A tryptophan in a loop near the C-terminus was the most distinctive residue of the binding site on this target, a RanBP2-type domain-containing protein from Verrucomicrobiae. A helical minibinder of 92 residues covered that loop and a neighbouring helical surface. All structures and binding outcomes described here were computed, not measured.

Target sequence: MKLVFDHIDFTVVDHLQSILEGEGIRTEIRNLNASSAAGALPVAQVYPELWILNNGDETRAKAVIGEFRSTAAGTPPGPDWNCPVCHELVDGVFSECWNCSTPRP

Starting binder: SPFRFMRRFLPYMVSQAEKAAGGNPELGREVLLAIFDRLIARRPASEKEIMRIGREVAAEFMRKYPSPESKRAIKKVAHFALAFAVRFLNAQ

Predicted complex (target, then binder):
């Protein structure tokens, strides 16, 4: 068995488990009981962990997890910005305002 | 194609859209699914095309649900869905 992912939000770990299982990668989540005490414990003690059962699946699992982190659950590649025209908060991935098309300053 | 990869993450994306919609999670789900369906059908190749699709869908929903609360939810979900799609395009 090998640890391949952890996250403070159990729902993130749960969704990623479903994705890996859909790829034919057997997994187990650990520290479920620690997450049920959210708000009463230090953050480090409530981290659900995703483990793969077969070490031979590590490369495939890490590839799927890497794509998940970089797109669905990951930090944007750059800082968010405010449109100088319409004042909407714009995700750092956009080169122009999604609402009014004003270019990024 | 980034769009087949988006389907793999669809249950997660729906969950996040429902959270972003706040008090109207069904609206959040509907907006996300409508944007994904258009992205899969049209296979946009640029950030500009992705944003055009998102603005089109958002406008359709805001005409159907014109309350200020619904418009805020629609914008948040569309913004989230488009950012996700652009990241998928960029990762190719």
């Amino acid at each position: 068995m090998k640890l391949v992912f952890d996250h403070i939000d159990f729902t993130v770990v749960d969704h990623l488990q479903s994705i890996l299982e859909g790829e034919g990668i057997r997994t187990e989540i650990r520290n479920l009981n620690a997450s049920s005490a959210a708000g009463a414990l230090p953050v480090a003690q409530v981290y659900p962990e995703l483990w793969i059962l077969n070490n031979g699946d590590e490369t495939r699992a890490k590839a799927v997890i890497g794509e998940f982190r970089s797109t669905a659950a990951g930090t944007p590649p750059g800082p968010d910005w405010n449109c100088p025209v319409c004042h909407e908060l714009v995700d750092g991935v956009f080169s122009e305002c999604w609402n009014c098309s004003t270019p990024r300053p | 194609s980034p769009f087949r990869f988006m389907r793999r993450f669809l249950p997660y994306m729906v969950s996040q859209a429902e959270k972003a919609a706040g008090g109207n999670p069904e609206l959040g789900r509907e907006v996300l699914l409508a944007i994904f369906d258009r992205l899969i059908a049209r296979r946009p190749a640029s950030e500009k095309e992705i944003m055009r699709i998102g603005r089109e869908v958002a406008a359709e929903f805001m005409r159907k649900y014109p309350s200020p609360e619904s418009k805020r939810a629609i914008k948040k979900v569309a913004h989230f869905a488009l950012a996700f799609a652009v990241r998928f395009l960029n990762a190719q």

Helix 1 of the binder lay against the target's helices, around Ile19, Phe68 and Ala72. Helices 3 and 4 met the target loop carrying Phe94 and Trp98, and helix 4 also reached target Thr71. Each mutation was made in the baseline, the best design up to that point, and compared with it.

Round 1 made Met51→Asn in binder helix 3, where methionine had rested against target Phe94, Glu96 and Trp98. The variant was expected to be a stronger binder and became the baseline. Asparagine kept both aromatic neighbours but left Glu96, while binder Arg55, Lys75 and Leu82 gained contacts with target Asn99, Glu88 and Trp98, respectively. A shorter side chain may have let the helices settle closer.

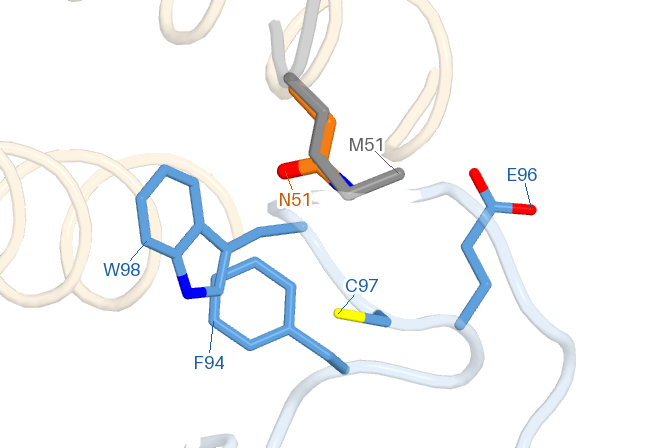
Met51→Asn beside target Phe94, Glu96 and Trp98, with the old side chain in gray, the new one in orange and target residues in blue. Each close-up shows one of several predicted models, with close polar atoms joined by dashes; the text counts only contacts that most of the models share.

In round 2, Phe88→Ala removed a helix 4 ring that had touched target Glu67 and Thr71. A stronger binder was expected, and the mutation was carried forward. Alanine only grazed Thr71, but binder Phe5 now reached Glu67, suggesting that the ring had been in the way of helix 1.

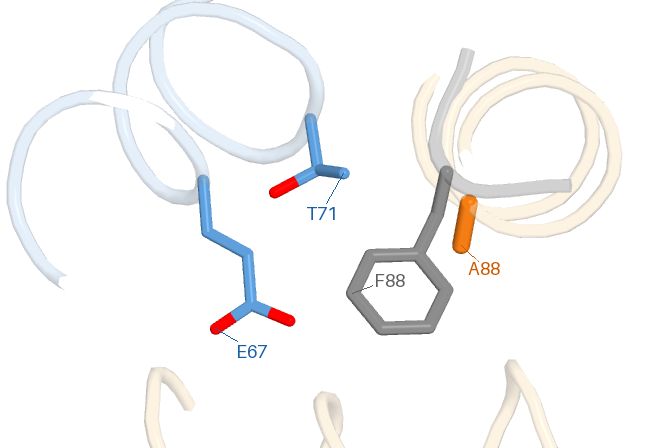
Phe88→Ala with target Glu67 and Thr71.

Round 3 tested His79→Ile in helix 4. Histidine had nestled among target Val90, Asp91, Phe94 and Trp98, hydrogen-bonding to the Asp91 backbone. This design was expected to be a weaker binder and was set aside. Of those partners, isoleucine retained only Trp98. Its branched hydrocarbon could not form the hydrogen bond and probably fitted less well than a flat ring.

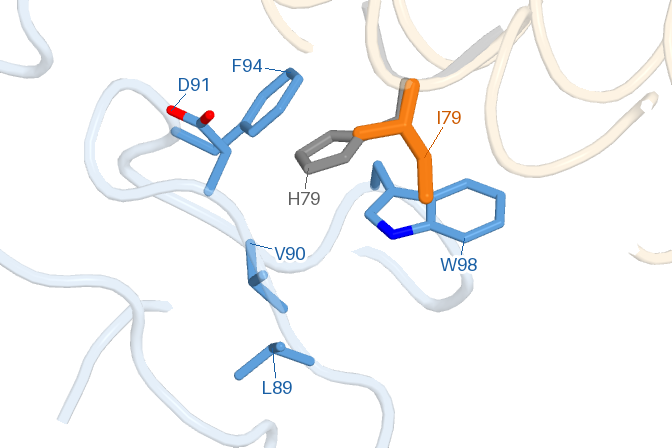
His79→Ile among target Val90, Asp91, Phe94 and Trp98.

His79→Trp, in round 4, replaced the same backbone-bonded histidine with a larger ring system. The result was expected to be a far weaker binder, so histidine stayed. Tryptophan touched the same target residues but lacked the hydrogen bond, and binder Ala78 lost contact with target Trp98. Filling the space was apparently no substitute for a well-placed polar atom.

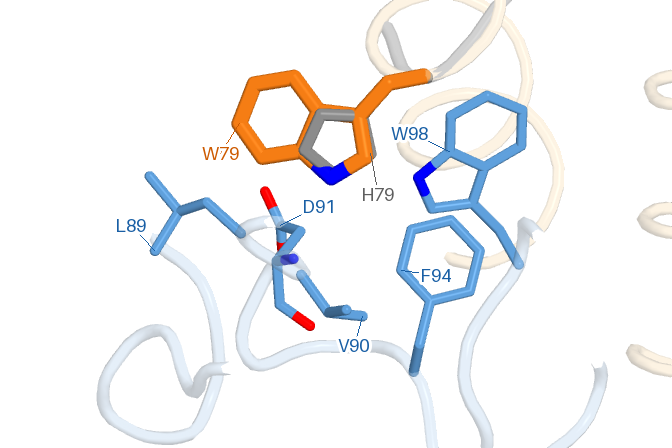
His79→Trp with target Val90, Asp91, Phe94 and Trp98.

Round 5 moved to helix 1 with Phe5→Ile, at a residue that had leaned on target Glu67. Expected to be a stronger binder, this variant became the baseline, now Phe5→Ile + Met51→Asn + Phe88→Ala. Isoleucine held Glu67 and added target Thr71, perhaps because its branched shape suited the surface that binder Phe88 had once covered.

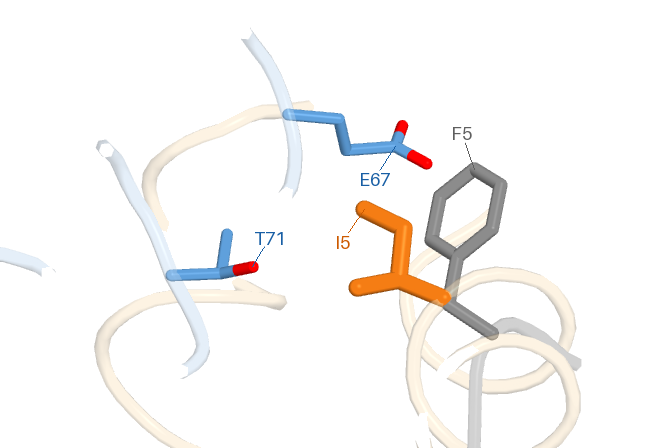
Phe5→Ile next to target Glu67 and Thr71.

Round 6 introduced Ala20→Val at a helix 1 position with no lasting target contact. Predicted binding was about the same, and the baseline stood. Valine made no steady contact either, so its extra carbons presumably had nothing to contribute to the interface.

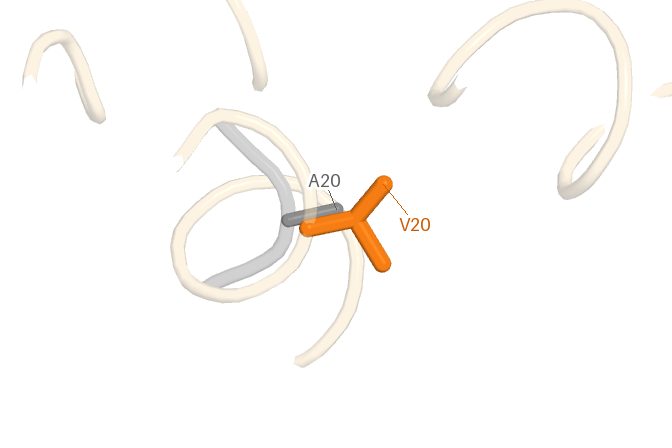
Ala20→Val, with no target residue close enough to be drawn.

In round 7, Lys19→Ala removed a helix 1 side chain that had hydrogen-bonded to target Thr11. The variant was expected to be neither stronger nor weaker and was not kept. Alanine had no stable partner on the target. The lost bond was probably worth little, as is common when a flexible side chain can bond to water instead.

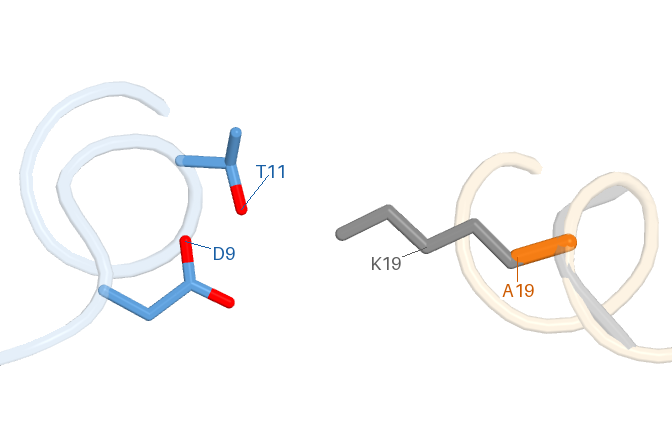
Lys19→Ala near target Asp9 and Thr11.

Round 8 made Asn51→Tyr, where asparagine had sat against target Phe94 and Trp98. A weaker binder was expected, and asparagine remained. Tyrosine added contact with target Glu96 and a hydrogen bond to the Ser95 backbone, but binder Glu47 lost its packing against Phe94 and Ser95 and its bond to the Glu96 backbone. The large ring seemed to gain contacts at its neighbour's expense.

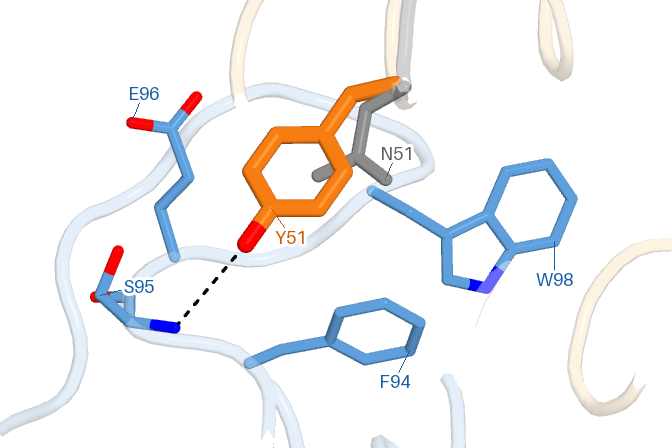
Asn51→Tyr with target Phe94, Ser95, Glu96 and Trp98.

Arg8→Tyr followed in round 9. This helix 1 arginine had lain across target Ile19 and Val64 and formed salt bridges with Glu23 and Glu67. The mutant was expected to be a much weaker binder and was dropped. Tyrosine found no steady contact, the binder shifted, and its Arg4, Ile5 and Phe9 all lost target Glu67. A long, positively charged side chain had likely helped to position the helix on this acidic surface.

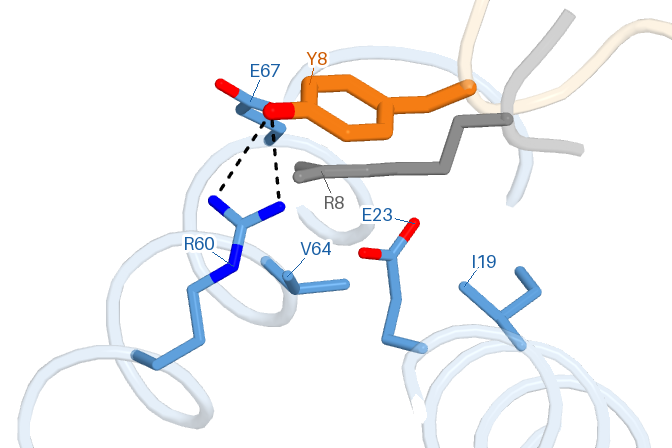
Arg8→Tyr with target Ile19, Glu23, Val64 and Glu67.

Round 10 tested Arg87→Ile in helix 4, where arginine had touched target Thr71 and Val93 and formed a salt bridge with Asp91. The expectation was a weaker binder, so the baseline held. Isoleucine preserved the packing without the salt bridge, and a wholly nonpolar group may have been a poor neighbour for the aspartate.

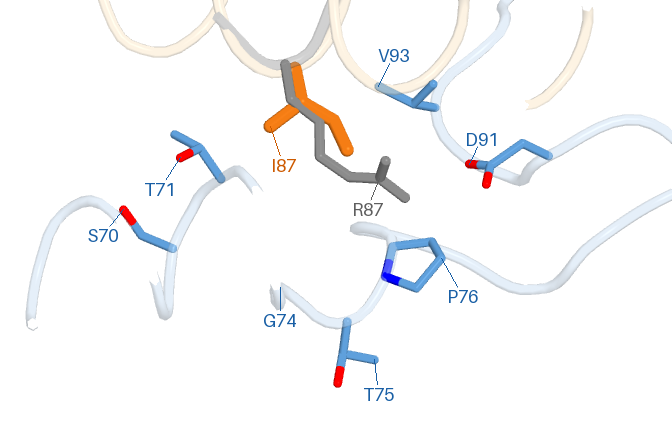
Arg87→Ile near target Thr71, Asp91 and Val93.

In round 11, Ala83→Ser added a hydroxyl to a helix 4 residue lying against target Asp91 and Phe94. It was expected to be a comparable binder, and alanine was retained. Serine kept both contacts without gaining a hydrogen bond to the target, apparently small enough to fit but offering nothing more.

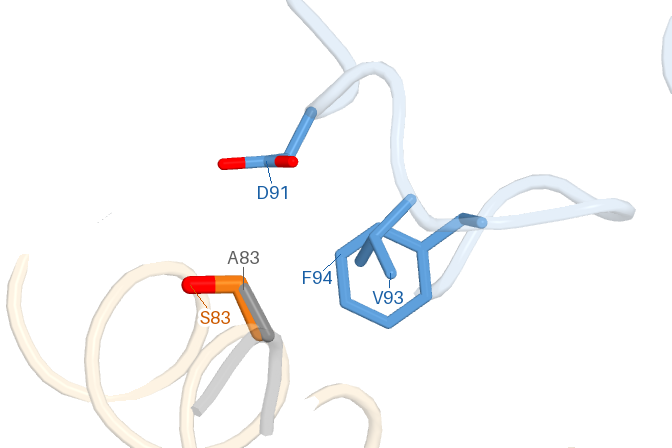
Ala83→Ser beside target Asp91, Val93 and Phe94.

Round 12 repeated His79→Trp, now in the baseline containing Ile5. Here histidine had bonded to the backbones of target Leu89 and Asp91 and touched Val90, Asp91 and Trp98. The variant was expected to be a weaker binder and was discarded. Tryptophan lost the backbone bonds and Val90, again suggesting that this position depended on histidine's size and hydrogen-bonding geometry.

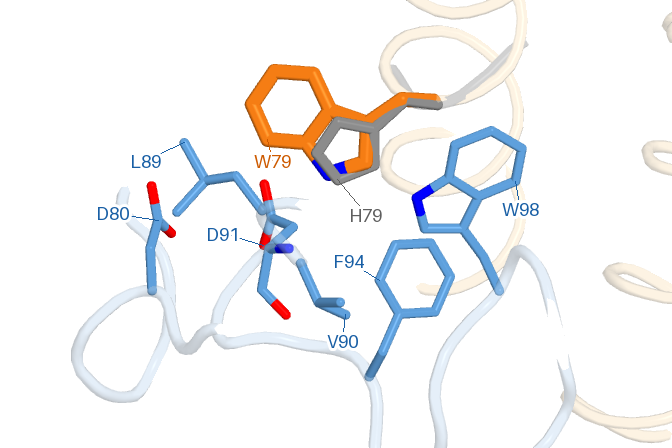
His79→Trp among target Leu89, Val90, Asp91 and Trp98.

Asn51→Thr, in round 13, changed the binder residue adjoining target Phe94 and Trp98. Expected binding was essentially level, and the baseline kept asparagine. Threonine touched both rings, although binder Ala78 lost Trp98. Since methionine and tyrosine had both fared worse than asparagine, the position appeared to prefer a compact polar side chain.

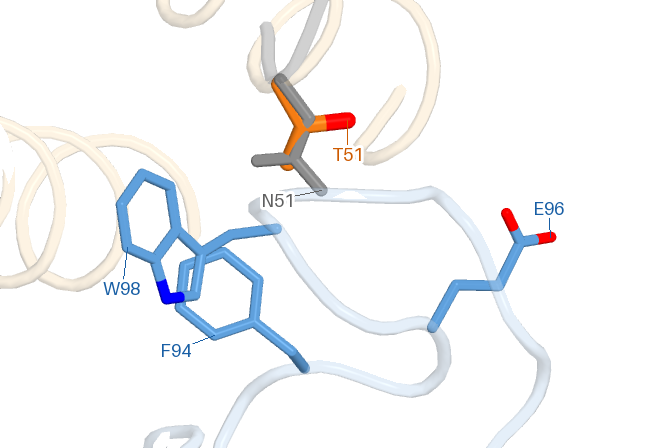
Asn51→Thr with target Phe94, Glu96 and Trp98.

Round 14 made Met13→Tyr in helix 1, where methionine had contacted target Ala72. A far weaker binder was expected, and the mutation was rejected. Tyrosine kept Ala72 and hydrogen-bonded to target Thr71, but binder Arg4, Phe9 and Phe84 lost their respective contacts with target Glu67, Ala72 and Thr71. The rigid ring probably crowded a junction where flexible methionine had fitted.

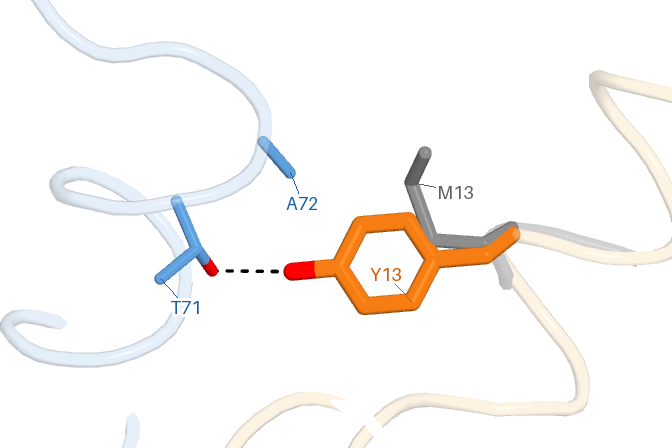
Met13→Tyr beside target Thr71 and Ala72.

In round 15, Phe9→Val replaced a helix 1 ring seated among target Ile19, Glu67, Phe68 and Ala72. This was expected to be a much weaker binder, so phenylalanine stayed. The binder shifted, leaving valine against target Phe10, while binder Ile5, Arg8 and Tyr12 lost contacts along the target helix bearing Phe68. Valine was likely too short to fill the ring's place.

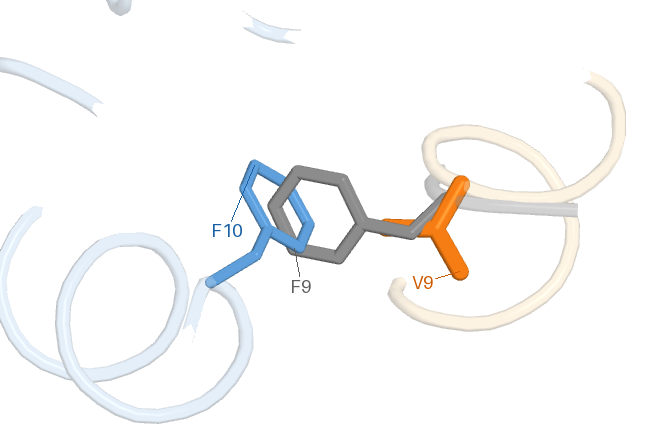
Phe9→Val near target Phe10, with the old binder superimposed on the new pose.

Round 16 tried Arg87→His, exchanging the arginine that had paired with target Asp91 and touched Thr71 and Val93. The variant was expected to bind about as strongly and was not adopted. Histidine lost the salt bridge but kept the packing and added target Gly74. Elsewhere, binder Phe9 gained target Val64 and binder Met13 lost target Ala72. The salt bridge thus seemed dispensable when a polar residue made compensating contacts.

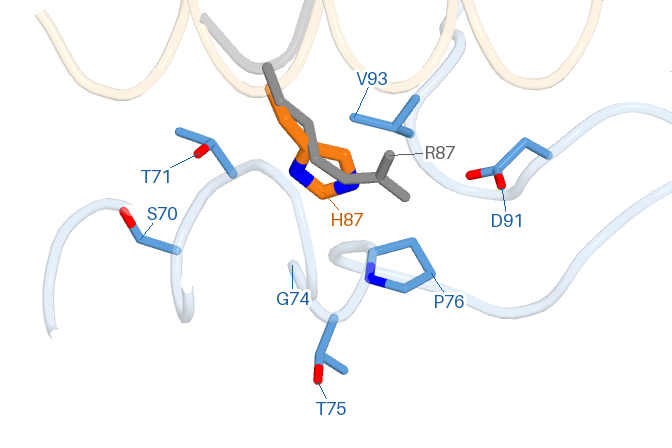
Arg87→His with target Thr71, Gly74, Asp91 and Val93.

Phe9→Ile, in round 17, returned to the ring that had packed among target Ile19, Glu67, Phe68 and Ala72. The prediction was a far weaker binder, and the baseline was unchanged. Isoleucine had no lasting target contact, and binder Arg8, Met13 and Arg87 also lost packing. Together with the valine result, this suggested that hydrophobicity alone could not replace the ring's reach and flat face.

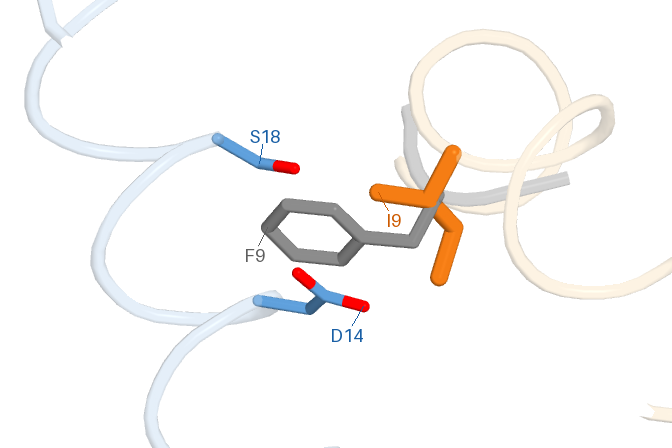
Phe9→Ile near target Asp14 and Ser18, with the old binder superimposed on the new pose.

Round 18 made Arg87→Trp, where arginine had met target Thr71, Val93 and Asp91. Expected to be a much weaker binder, it was set aside. Tryptophan kept the packing and added target Ser70, but the salt bridge disappeared, and binder Phe9 and Met13 both lost target Ala72. Unlike histidine, it may have been bulky enough to unsettle the seating of Phe9.

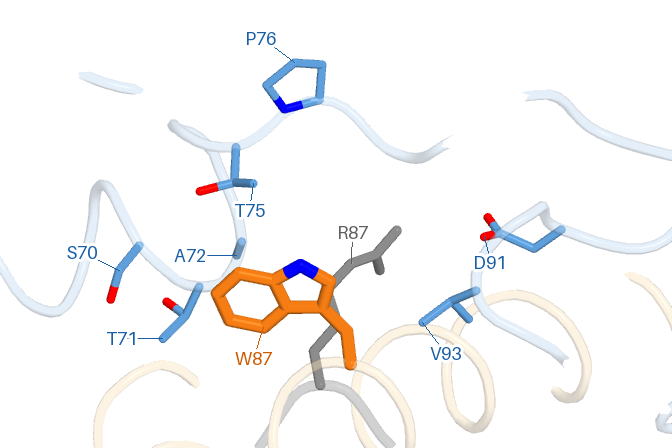
Arg87→Trp with target Ser70, Thr71, Ala72, Asp91 and Val93.

In round 19, Lys19→Arg altered the binder residue that had hydrogen-bonded to target Thr11. An equivalent binder was expected, and lysine remained. Arginine kept that bond and added a salt bridge to target Asp9. The contacts alone did not explain the lack of gain, though it matched the position's indifference to alanine.

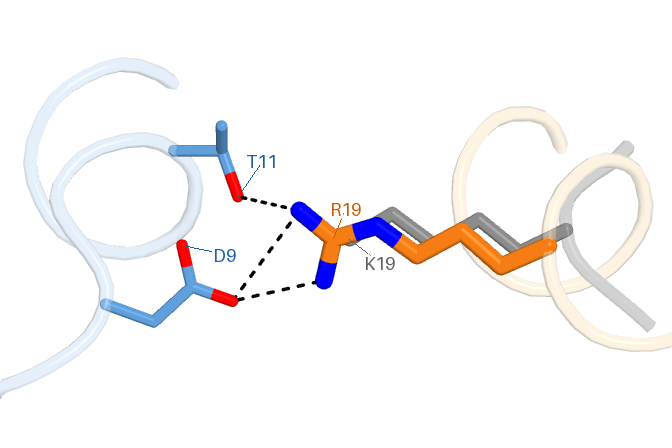
Lys19→Arg beside target Asp9 and Thr11.

The best design of the series was Phe5→Ile + Met51→Asn + Phe88→Ala, which was expected to be a far stronger binder than the starting design and had a confidently predicted interface.

Final binder: SPFRIMRRFLPYMVSQAEKAAGGNPELGREVLLAIFDRLIARRPASEKEINRIGREVAAEFMRKYPSPESKRAIKKVAHFALAFAVRALNAQ

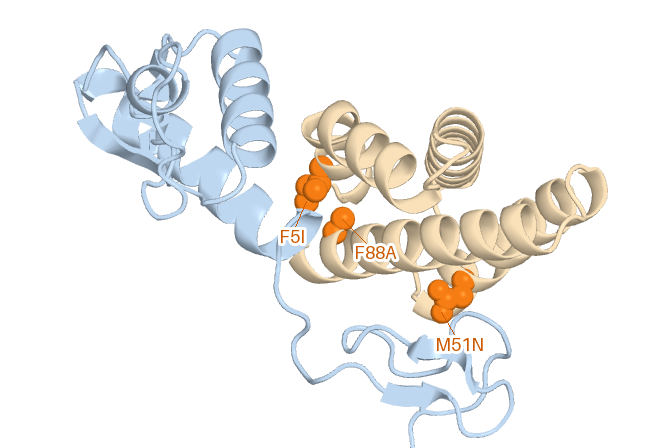
The whole final complex, with the target in pale blue, the binder in pale orange and side chains that differ from the start as orange spheres.

The predictions favored a binder anchored on both parts of the site. Against the target's helices, they favored an aromatic ring at binder position 9 and an arginine at 8 that could reach target Glu23 and Glu67, supported by isoleucine at binder position 5, flexible methionine at 13 and a small residue at 88. Around target Phe94 and Trp98, they favored histidine at binder position 79 for its backbone hydrogen bonds and a compact polar residue at 51. Binder position 87 accepted arginine or histidine and 83 accepted alanine or serine, while the changes at 19 and 20 mattered little.

The predictions disfavored branched aliphatic residues at binder positions 9, 79 and 87, tyrosine at 8, 13 and 51, and tryptophan at 79 and 87. Large rings often made a new contact while costing neighbouring residues theirs, so the preferred side chains were those that fitted their own place and left the surrounding anchors seated.